Client: The target is a tetratricopeptide repeat protein from Nonomuraea.

Target sequence: MRRHEQRAHAASELTLLGNTLYTQGDMLGAVIAYRRAARLAPPAMRAAVGLMLGLVLAELGDLRAAQRVLRRAARAEDQIIAGRARRTLTLITSDHLLSPPENLVRAPDIELLDRLARETTLADDRPEPGTPRNGRS

Starting antibody Fv, numbered sequentially along each chain: VH: EVQLLESGGGLVRPGGSLRLSCAASEFTISNYSMVWVRQAPGKGLEWVSAIMALAGIAYYADSVKSRFTISRDNSKNTLYLQMNSLRAEDTAVYYCARTFPFSGVHLALWGRGTLVTVSS VL: QSVLTQPPSVSAAPGQKVAVSCSGSSSNIGLNSVSWYQQLPGTAPKLLIYDSKLRPSGIPDRFSGSKSGTSATLGITGLQTGDEADYYCGTRKGSGVGMVFGGGTRLTVL

Predicted starting complex, target first:
């Protein structure tokens, strides 16, 4: 469908924006862009975006959110993405990396970040109604 | 013992270059976000650069951007800081540090530091 | 010039208590947890407090940390001559990767 192609294109643009923001060190902006991309993306792209989102969240220190997103990506049909998600999960859940006191790192207030993301998204954009992923997985 | 050891400091003229090394013992450097912090003589701490564990992306303070490059060689378990176009204000002791789990902050393990002096 | 403001010096006698303040803004301490570093004369900094209030293994419980709004405080009780050092607060700059530090506080134990 033509709307399906528009959503996939928008998801790709938001993913590229997330990558740019991440490379520039705007971690909050990257999380916002990747979350929006994931909502619009077809399943295969959603898994890849989920992997990137998981990496940013882990580097922000939100290991709980990172694990949730990475567990989802680890179930992807694409074994390269799923494999990388599983390896990342192993690294962020290792006992030697999580032992007290060196393992208790807190993220920025995620509820504040989520609120800012929703307010920015509502002021700026409305996603079009979605269709299934463009193409086959 | 788990430790970091910097080397490569020295005296250099303005406009010169220097490469700092930071060798890691008893842990795998690529599993951690690694940071360079500097301290000018008699002054406080200044964050310089980081390379993040998971994505491998490098970040820089505005004062050193385009002149400094952080990198790592995983086969040698060593972090580097390539410093080009050096200026007098770059004179400092340079420390490498390992972060808590991946965050780039909470600098849990520090090296001994290496002195860089930029002088005419 | 430090982004985080600390008093330049504090002093107290052995056995006494001291507090070191760290003042920031909504974009740094307001968003992020705070770490504290001890730098003994002629040595590298050492992590003393992380996540605003937690102690790494090997740091005695007479060191404590707290955070309220855009400010943080390091508390030291039962002062010893070995505590004489420079103390730095640090936190994430905004929501990015970089850190900002206070200018440091020199503790003298009389």
């Amino acid at each position: 469908m033509r709307r399906h192609e528009q959503r996939a294109h928008a998801a790709s643009e938001l993913t590229l924006l997330g990558n740019t923001l991440y490379t520039q060190g705007d971690m909050l902006g990257a999380v916002i862009a990747y979350r929006r991309a994931a909502r619009l993306a077809p399943p295969a792209m959603r898994a890849a975006v989920g992997l990137m989102l998981g990496l940013v969240l882990a580097e922000l220190g939100d290991l709980r959110a990172a694990q949730r997103v990475l567990r989802r990506a680890a179930r992807a049909e694409d074994q390269i993405i799923a494999g990388r998600a599983r390896r990342t999960l192993t690294l962020i859940t290792s006992d030697h990396l999580l032992s007290p006191p060196e393992n208790l790192v807190r993220a920025p207030d995620i509820e504040l970040l989520d609120r800012l993301a929703r307010e920015t998204t509502l002021a700026d954009d409305r996603p079009e109604p979605g269709t299934p992923r463009n193409g086959r997985s | 013992e788990v430790q970091l050891l910097e080397s490569g400091g020295g005296l250099v003229r303005p406009g010169g270059s220097l490469r700092l090394s930071c060798a890691a013992s008893e842990f795998t450097i690529s599993n951690y976000s690694m940071v360079w912090v500097r301290q000018a003589p008699g002054k406080g701490l200044e964050w310089v650069s980081a390379i993040m564990a998971l994505a491998g992306i490098a970040y820089y303070a505005d004062s050193v951007k385009s002149r400094f490059t952080i990198s790592r060689d995983n086969s040698k378990n060593t972090l580097y800081l390539q410093m080009n176009s050096l200026r007098a204000e770059d004179t400092a002791v340079y420390y490498c540090a390992r972060t808590f789990p991946f965050s780039g902050v909470h600098l849990a393990l520090w090296g001994r530091g290496t002195l860089v002096t930029v002088s005419s | 010039q430090s982004v985080l403001t600390q008093p330049p010096s504090v002093s107290a006698a052995p056995g006494q208590k001291v507090a070191v303040s760290c003042s920031g803004s909504s974009s740094n301490i307001g968003l992020n947890s705070v770490s504290w570093y001890q730098q003994l004369p002629g040595t590298a900094p050492k992590l003393l407090i992380y996540d605003s209030k937690l102690r790494p293994s090997g740091i005695p419980d007479r060191f404590s940390g707290s955070k309220s709004g855009t400010s943080a405080t390091l508390g030291i009780t039962g002062l010893q001559t070995g505590d004489e050092a420079d103390y730095y607060c640090g936190t994430r700059k905004g929501s990015g990767v970089g850190m900002v530090f206070g200018g440091g506080t020199r503790l003298t134990v009389l």

Consultant: Every structure and binding effect discussed here is a computational prediction, not a measurement.

Client: Do heavy Y32H, light N32S and light L54A make the antibody bind better?

Consultant: No, it is predicted to bind worse, so the starting design stays. These residues sit in CDR-H1, CDR-L1 and CDR-L2, and none holds a steady contact beforehand. The edited antibody cannot be placed reliably on the target, so contacts do not explain the loss.

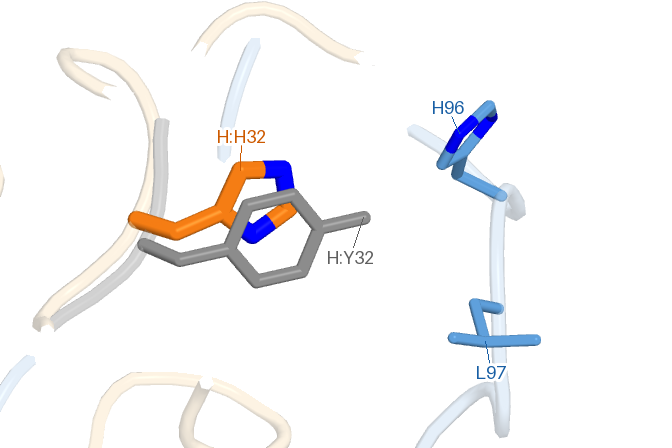
Heavy Y32H near target H96 and L97, with the old side chain gray, the new one orange and target residues blue. Dashes in these pictures mark polar contacts in a single prediction; only those that persist from model to model count as bonds in the text.

Client: If the starting design acquires heavy I57N and light S95F, which way does binding move?

Consultant: Sharply downward, by prediction, and neither edit is kept. Heavy I57 in CDR-H2 rests against target T23, and light S95 in CDR-L3 against target L28. Afterward, no dependable binding arrangement emerges. Phenylalanine may be too bulky for the serine's place, but its effect cannot be separated from the asparagine's.

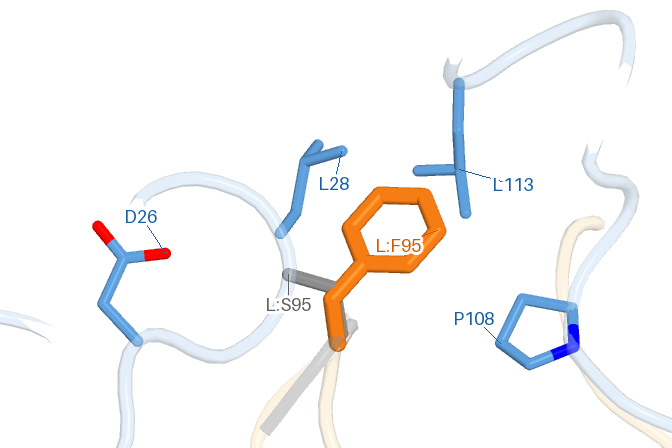
Light S95F laid onto the earlier design's pose, with target D26, L28, P108 and L113.

Client: With heavy P101G and light G96H, is binding poorer, as my colleague thinks?

Consultant: No, it is predicted to be stronger, and this becomes the best design so far. In CDR-L3, light G96 only grazes target G25, whereas histidine lies against both G25 and D26. In CDR-H3, heavy P101 brushes target L97, and glycine has no lasting contact. The antibody shifts, and light V97 gains a backbone-to-backbone hydrogen bond with target G25. The histidine ring plausibly adds useful surface, while glycine may let CDR-H3 relax.

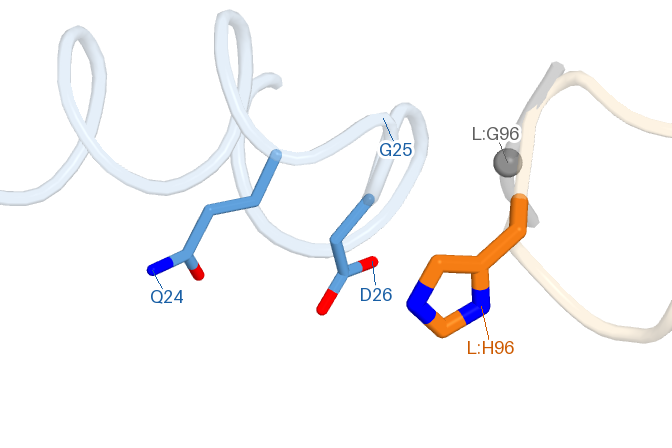
Light G96H with target Q24, G25 and D26, the old binder laid onto the new pose.

Client: Do heavy A55V and heavy F100Y strengthen or weaken the complex?

Consultant: They weaken the modelled complex and are dropped. Heavy A55 in CDR-H2 sits against target Y22 and hydrogen-bonds through its backbone to target E59. Valine keeps both and also reaches target M52 and L55 as the pose shifts. In CDR-H3, heavy F100 has no steady contact, and tyrosine just skims target L98. Added contact need not help: the branched valine may push its loop out of a better position.

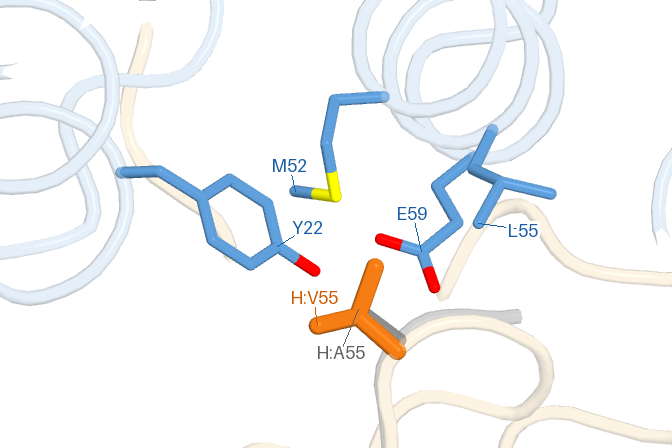
Heavy A55V with target Y22, M52, L55 and E59, the old binder laid onto the new pose.

Client: Do heavy Y32L, G101A and S103F improve binding?

Consultant: No, they make predicted binding far worse and are discarded. Beforehand, heavy Y32 lightly touches target L97 through P100, heavy G101 has no steady partner, and heavy S103 in CDR-H3 grazes target E59. The variant has no trustworthy pose. A large nonpolar ring may be unwelcome beside that glutamate, though any of these edits could contribute.

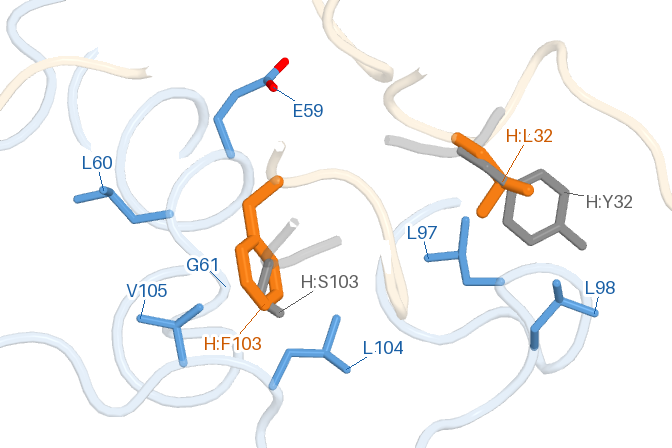
Heavy Y32L and S103F with target residues including E59, L60, L97 and L98.

Client: Tell me whether heavy G56N and S103K improve affinity.

Consultant: No, computed affinity drops steeply, and neither is retained. Heavy G56 in CDR-H2 has no regular contact. Lysine in place of heavy S103 might seem a match for nearby target E59, but there is no reliable pose to support a salt bridge. Both larger replacements for this serine accompany large losses, which suggests limited room, although neither appears alone.

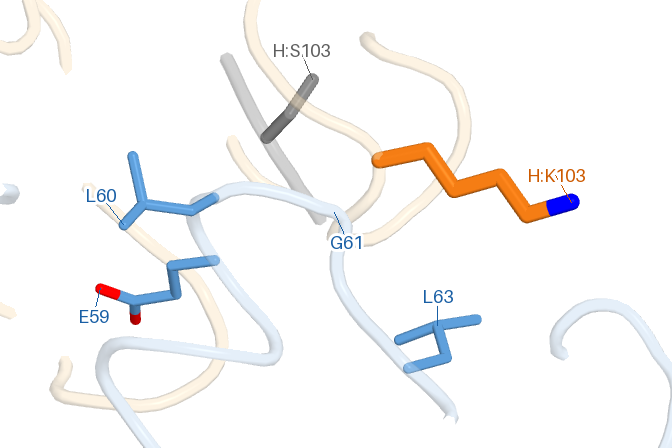
Heavy S103K laid onto the earlier design's pose, with target E59, L60, G61 and L63.

Client: Do heavy I51T and light H96S make it bind better?

Consultant: No, it is expected to bind worse, so the best design so far stands. Heavy position 51 in CDR-H2 makes no steady contact with either side chain. Light H96 lies against target G25 and D26, while serine merely brushes G25 and M27, and the antibody adopts a different pose. That fits a useful role for the histidine ring, though an indirect effect of heavy I51T remains possible.

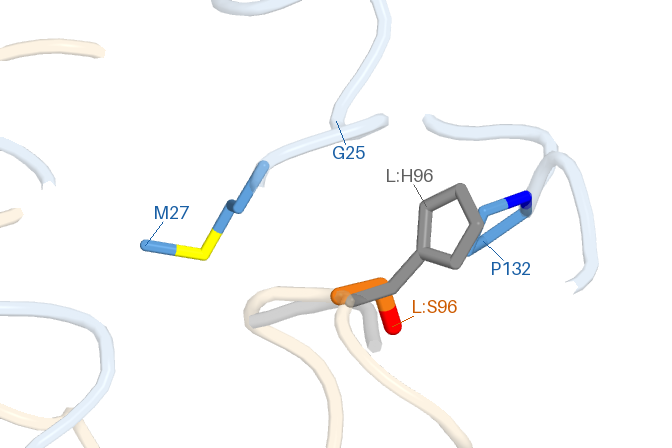
Light H96S with target G25, M27 and P132, the old binder laid onto the new pose.

Client: Suppose the best design so far takes heavy N31R and F102L. Where does binding go?

Consultant: Downward in the prediction, so both are left behind. Heavy N31 in CDR-H1 skims target P100 through L104, and arginine settles against S99 instead as the pose shifts. Heavy F102 in CDR-H3 presses on target L91 and I92, whereas leucine makes only glancing contacts with A58, E59, L63, I92 and L98. The aromatic ring probably fills this hydrophobic patch better.

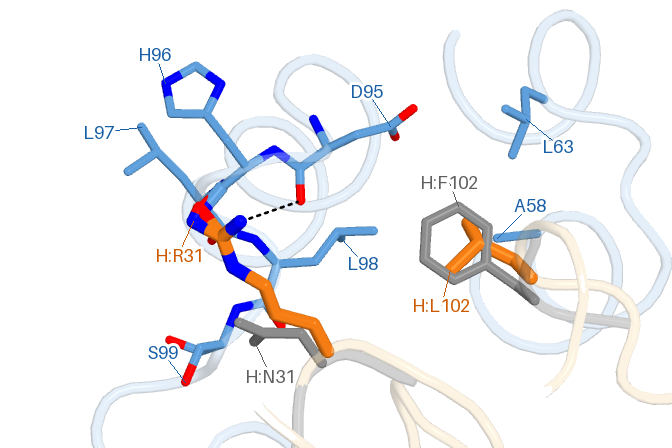
Heavy N31R and F102L with target residues including A58, L63, L98 and S99, the old binder laid onto the new pose.

Client: For heavy Y32H, heavy A55M and light K93E, my colleague expects poorer binding. Is that so?

Consultant: Yes, predicted binding is far poorer, and none is adopted. Heavy H32 grazes much the same target stretch as the tyrosine, and light position 93 in CDR-L3 has no steady contact either way. Heavy M55 keeps the contact with target Y22 and the hydrogen bond to E59, adding target M52 and L55. Again a larger residue here accompanies a loss, but the contacts do not explain its size, and the light-chain charge reversal could matter too.

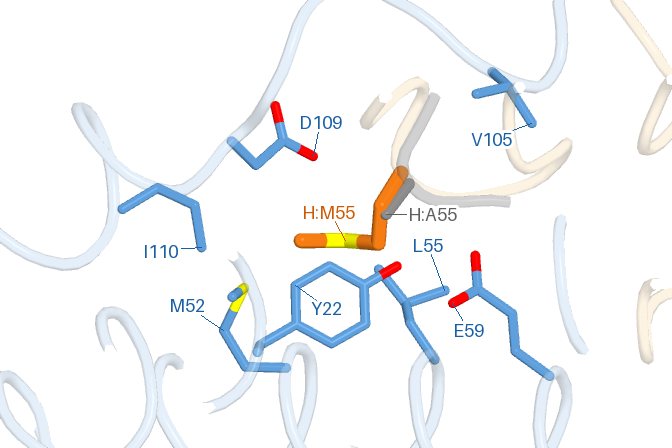
Heavy A55M with target residues including Y22, M52, L55 and E59.

Client: Do heavy I57N and A108V strengthen or weaken the complex?

Consultant: They strengthen the modelled complex, making this the best design so far. Heavy I57 lies against target Y22, T23 and I110, while asparagine only brushes Y22. In CDR-H3, however, heavy A108 has no steady contact, and valine reaches target P100 and P101. The pose shifts, bringing heavy Y32 and F102 onto target L97 and heavy F100 onto target P100. Nonpolar packing around the proline rings plausibly outweighs what the isoleucine gives up.

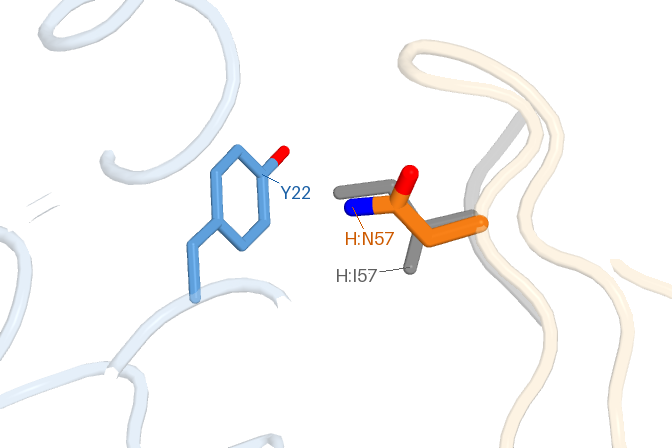
Heavy I57N with target Y22, the old binder laid onto the new pose.

Client: Do heavy Y32H, A55V and H106N improve binding?

Consultant: No, computed binding is much worse, and they are set aside. Heavy position 32 trades target L97 for P100, heavy V55 again adds target M52 and L55, and heavy position 106 in CDR-H3 remains without a steady partner. As the antibody shifts, heavy N57 meets target Y22, but heavy F100 loses target P100, heavy F102 loses target L98, and light S57 loses target E102. Bulk at heavy position 55 may tilt the antibody away from that stretch.

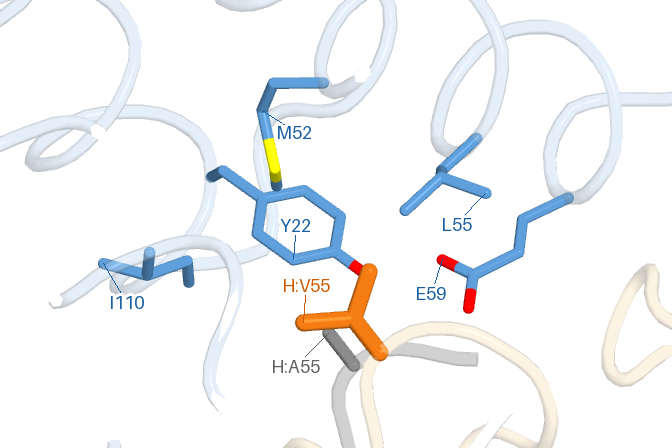
Heavy A55V with target Y22, M52, L55, E59 and I110, the old binder laid onto the new pose.

Client: Tell me whether heavy Y32H, light S95N and light V97P improve affinity.

Consultant: Yes, predicted affinity improves, and this is now the best design so far. In CDR-L3, light N95 still rests on target L28, and light P97 on target G25 and M27. Yet the pose shifts, and the backbone hydrogen bonds from light S95 to target M27 and light V97 to target G25 disappear. Light H96 also loses target D26, and heavy H32 only skims target L97, where tyrosine sits firmly. The contacts do not explain the gain; proline may hold the loop in a suitable shape.

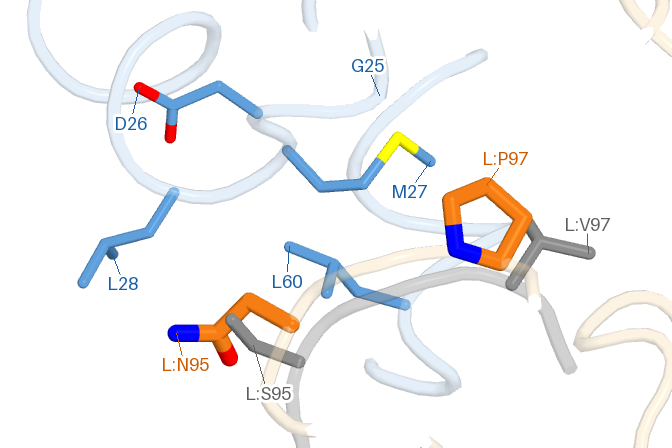
Light S95N and V97P with target G25, D26, M27, L28 and L60.

Client: Do heavy F100Y and light H96G make it bind better?

Consultant: No, it is predicted to bind far worse, so neither carries forward. Heavy F100 covers target L98, S99 and P100, while tyrosine leaves S99 and extends to P101 and E102. Light H96 rests on target G25, but glycine only grazes G25 and M27. In the shifted pose, heavy F102 meets target E59 and light N95 hydrogen-bonds to target D26, while heavy V2 loses target L104 and heavy L54 loses target L91 and I92. The lost hydrophobic packing may outweigh the gains.

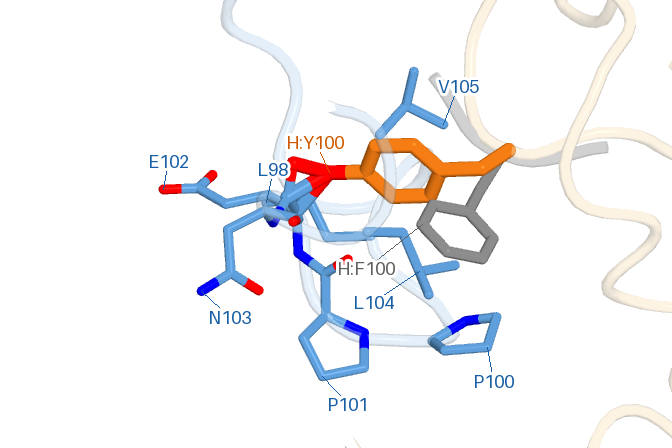
Heavy F100Y with target residues including L98, P100, P101 and E102, the old binder laid onto the new pose.

Client: If the best design so far acquires light H96G and P97T, which way does binding move?

Consultant: Far downward, by prediction, and both are rejected. Glycine again only brushes target G25 and M27. Threonine keeps proline's contacts and restores the backbone hydrogen bond to target G25. The pose shifts, adding a heavy L54 backbone hydrogen bond to target E59 and bringing heavy Y59 onto target M27 and heavy F100 onto target V105. However, heavy V2 leaves target L104, and target L97 loses both its backbone hydrogen bond with heavy G101 and its packing with heavy F102. A floppier CDR-L3 may unsettle the wider interface.

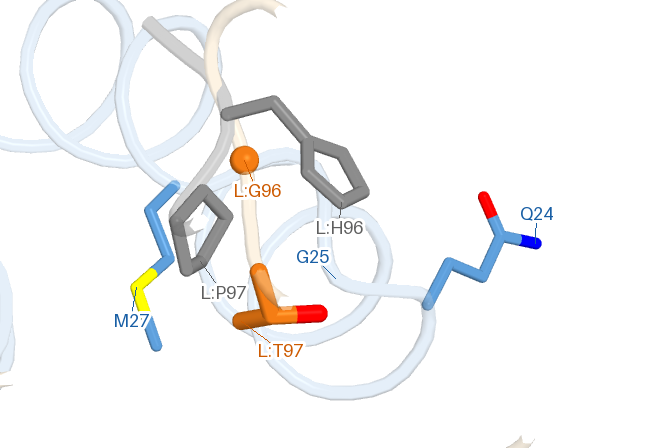
Light P97T and H96G with target Q24, G25 and M27.

Client: Which design is best overall?

Consultant: The one carrying heavy Y32H, I57N, P101G and A108V with light S95N, G96H and V97P. It is predicted to bind far better than the start, with a confidently modelled interface.

Final sequence: VH: EVQLLESGGGLVRPGGSLRLSCAASEFTISNHSMVWVRQAPGKGLEWVSAIMALAGNAYYADSVKSRFTISRDNSKNTLYLQMNSLRAEDTAVYYCARTFGFSGVHLVLWGRGTLVTVSS VL: QSVLTQPPSVSAAPGQKVAVSCSGSSSNIGLNSVSWYQQLPGTAPKLLIYDSKLRPSGIPDRFSGSKSGTSATLGITGLQTGDEADYYCGTRKGNHPGMVFGGGTRLTVL

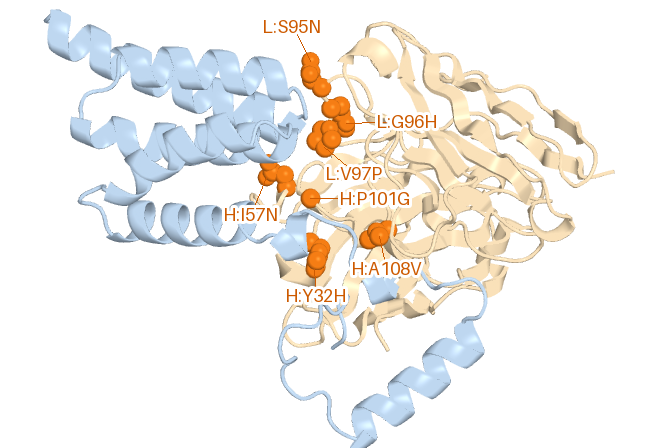
The whole final complex, with the target pale blue, the binder pale orange and side chains that differ from the start as orange spheres.

Client: What does this target want from a binder?

Consultant: The predictions favor nonpolar coverage of the target from L91 to V105. Heavy L54 and aromatic heavy F102 cover target L91 and I92, with F102 also on L97 and L98. Heavy F100 and V108, helped by light Y50 and P56, surround target P100, while heavy V2 and L109 meet target L104.

Polar contacts complete the fit. Heavy G101 pairs backbones with target L97, heavy A55 and light R92 hydrogen-bond to target E59, heavy Y59 bonds to the backbone of target Y22, and heavy E1 forms a salt bridge with target R106. Against target G25 through L28, the favored CDR-L3 has asparagine, histidine and proline at light positions 95 to 97.

The predictions argue against enlarging heavy A55 or S103, shrinking light H96, or replacing heavy F100 with tyrosine or heavy F102 with leucine. Because the edits all come in combinations, each of these preferences is an inference.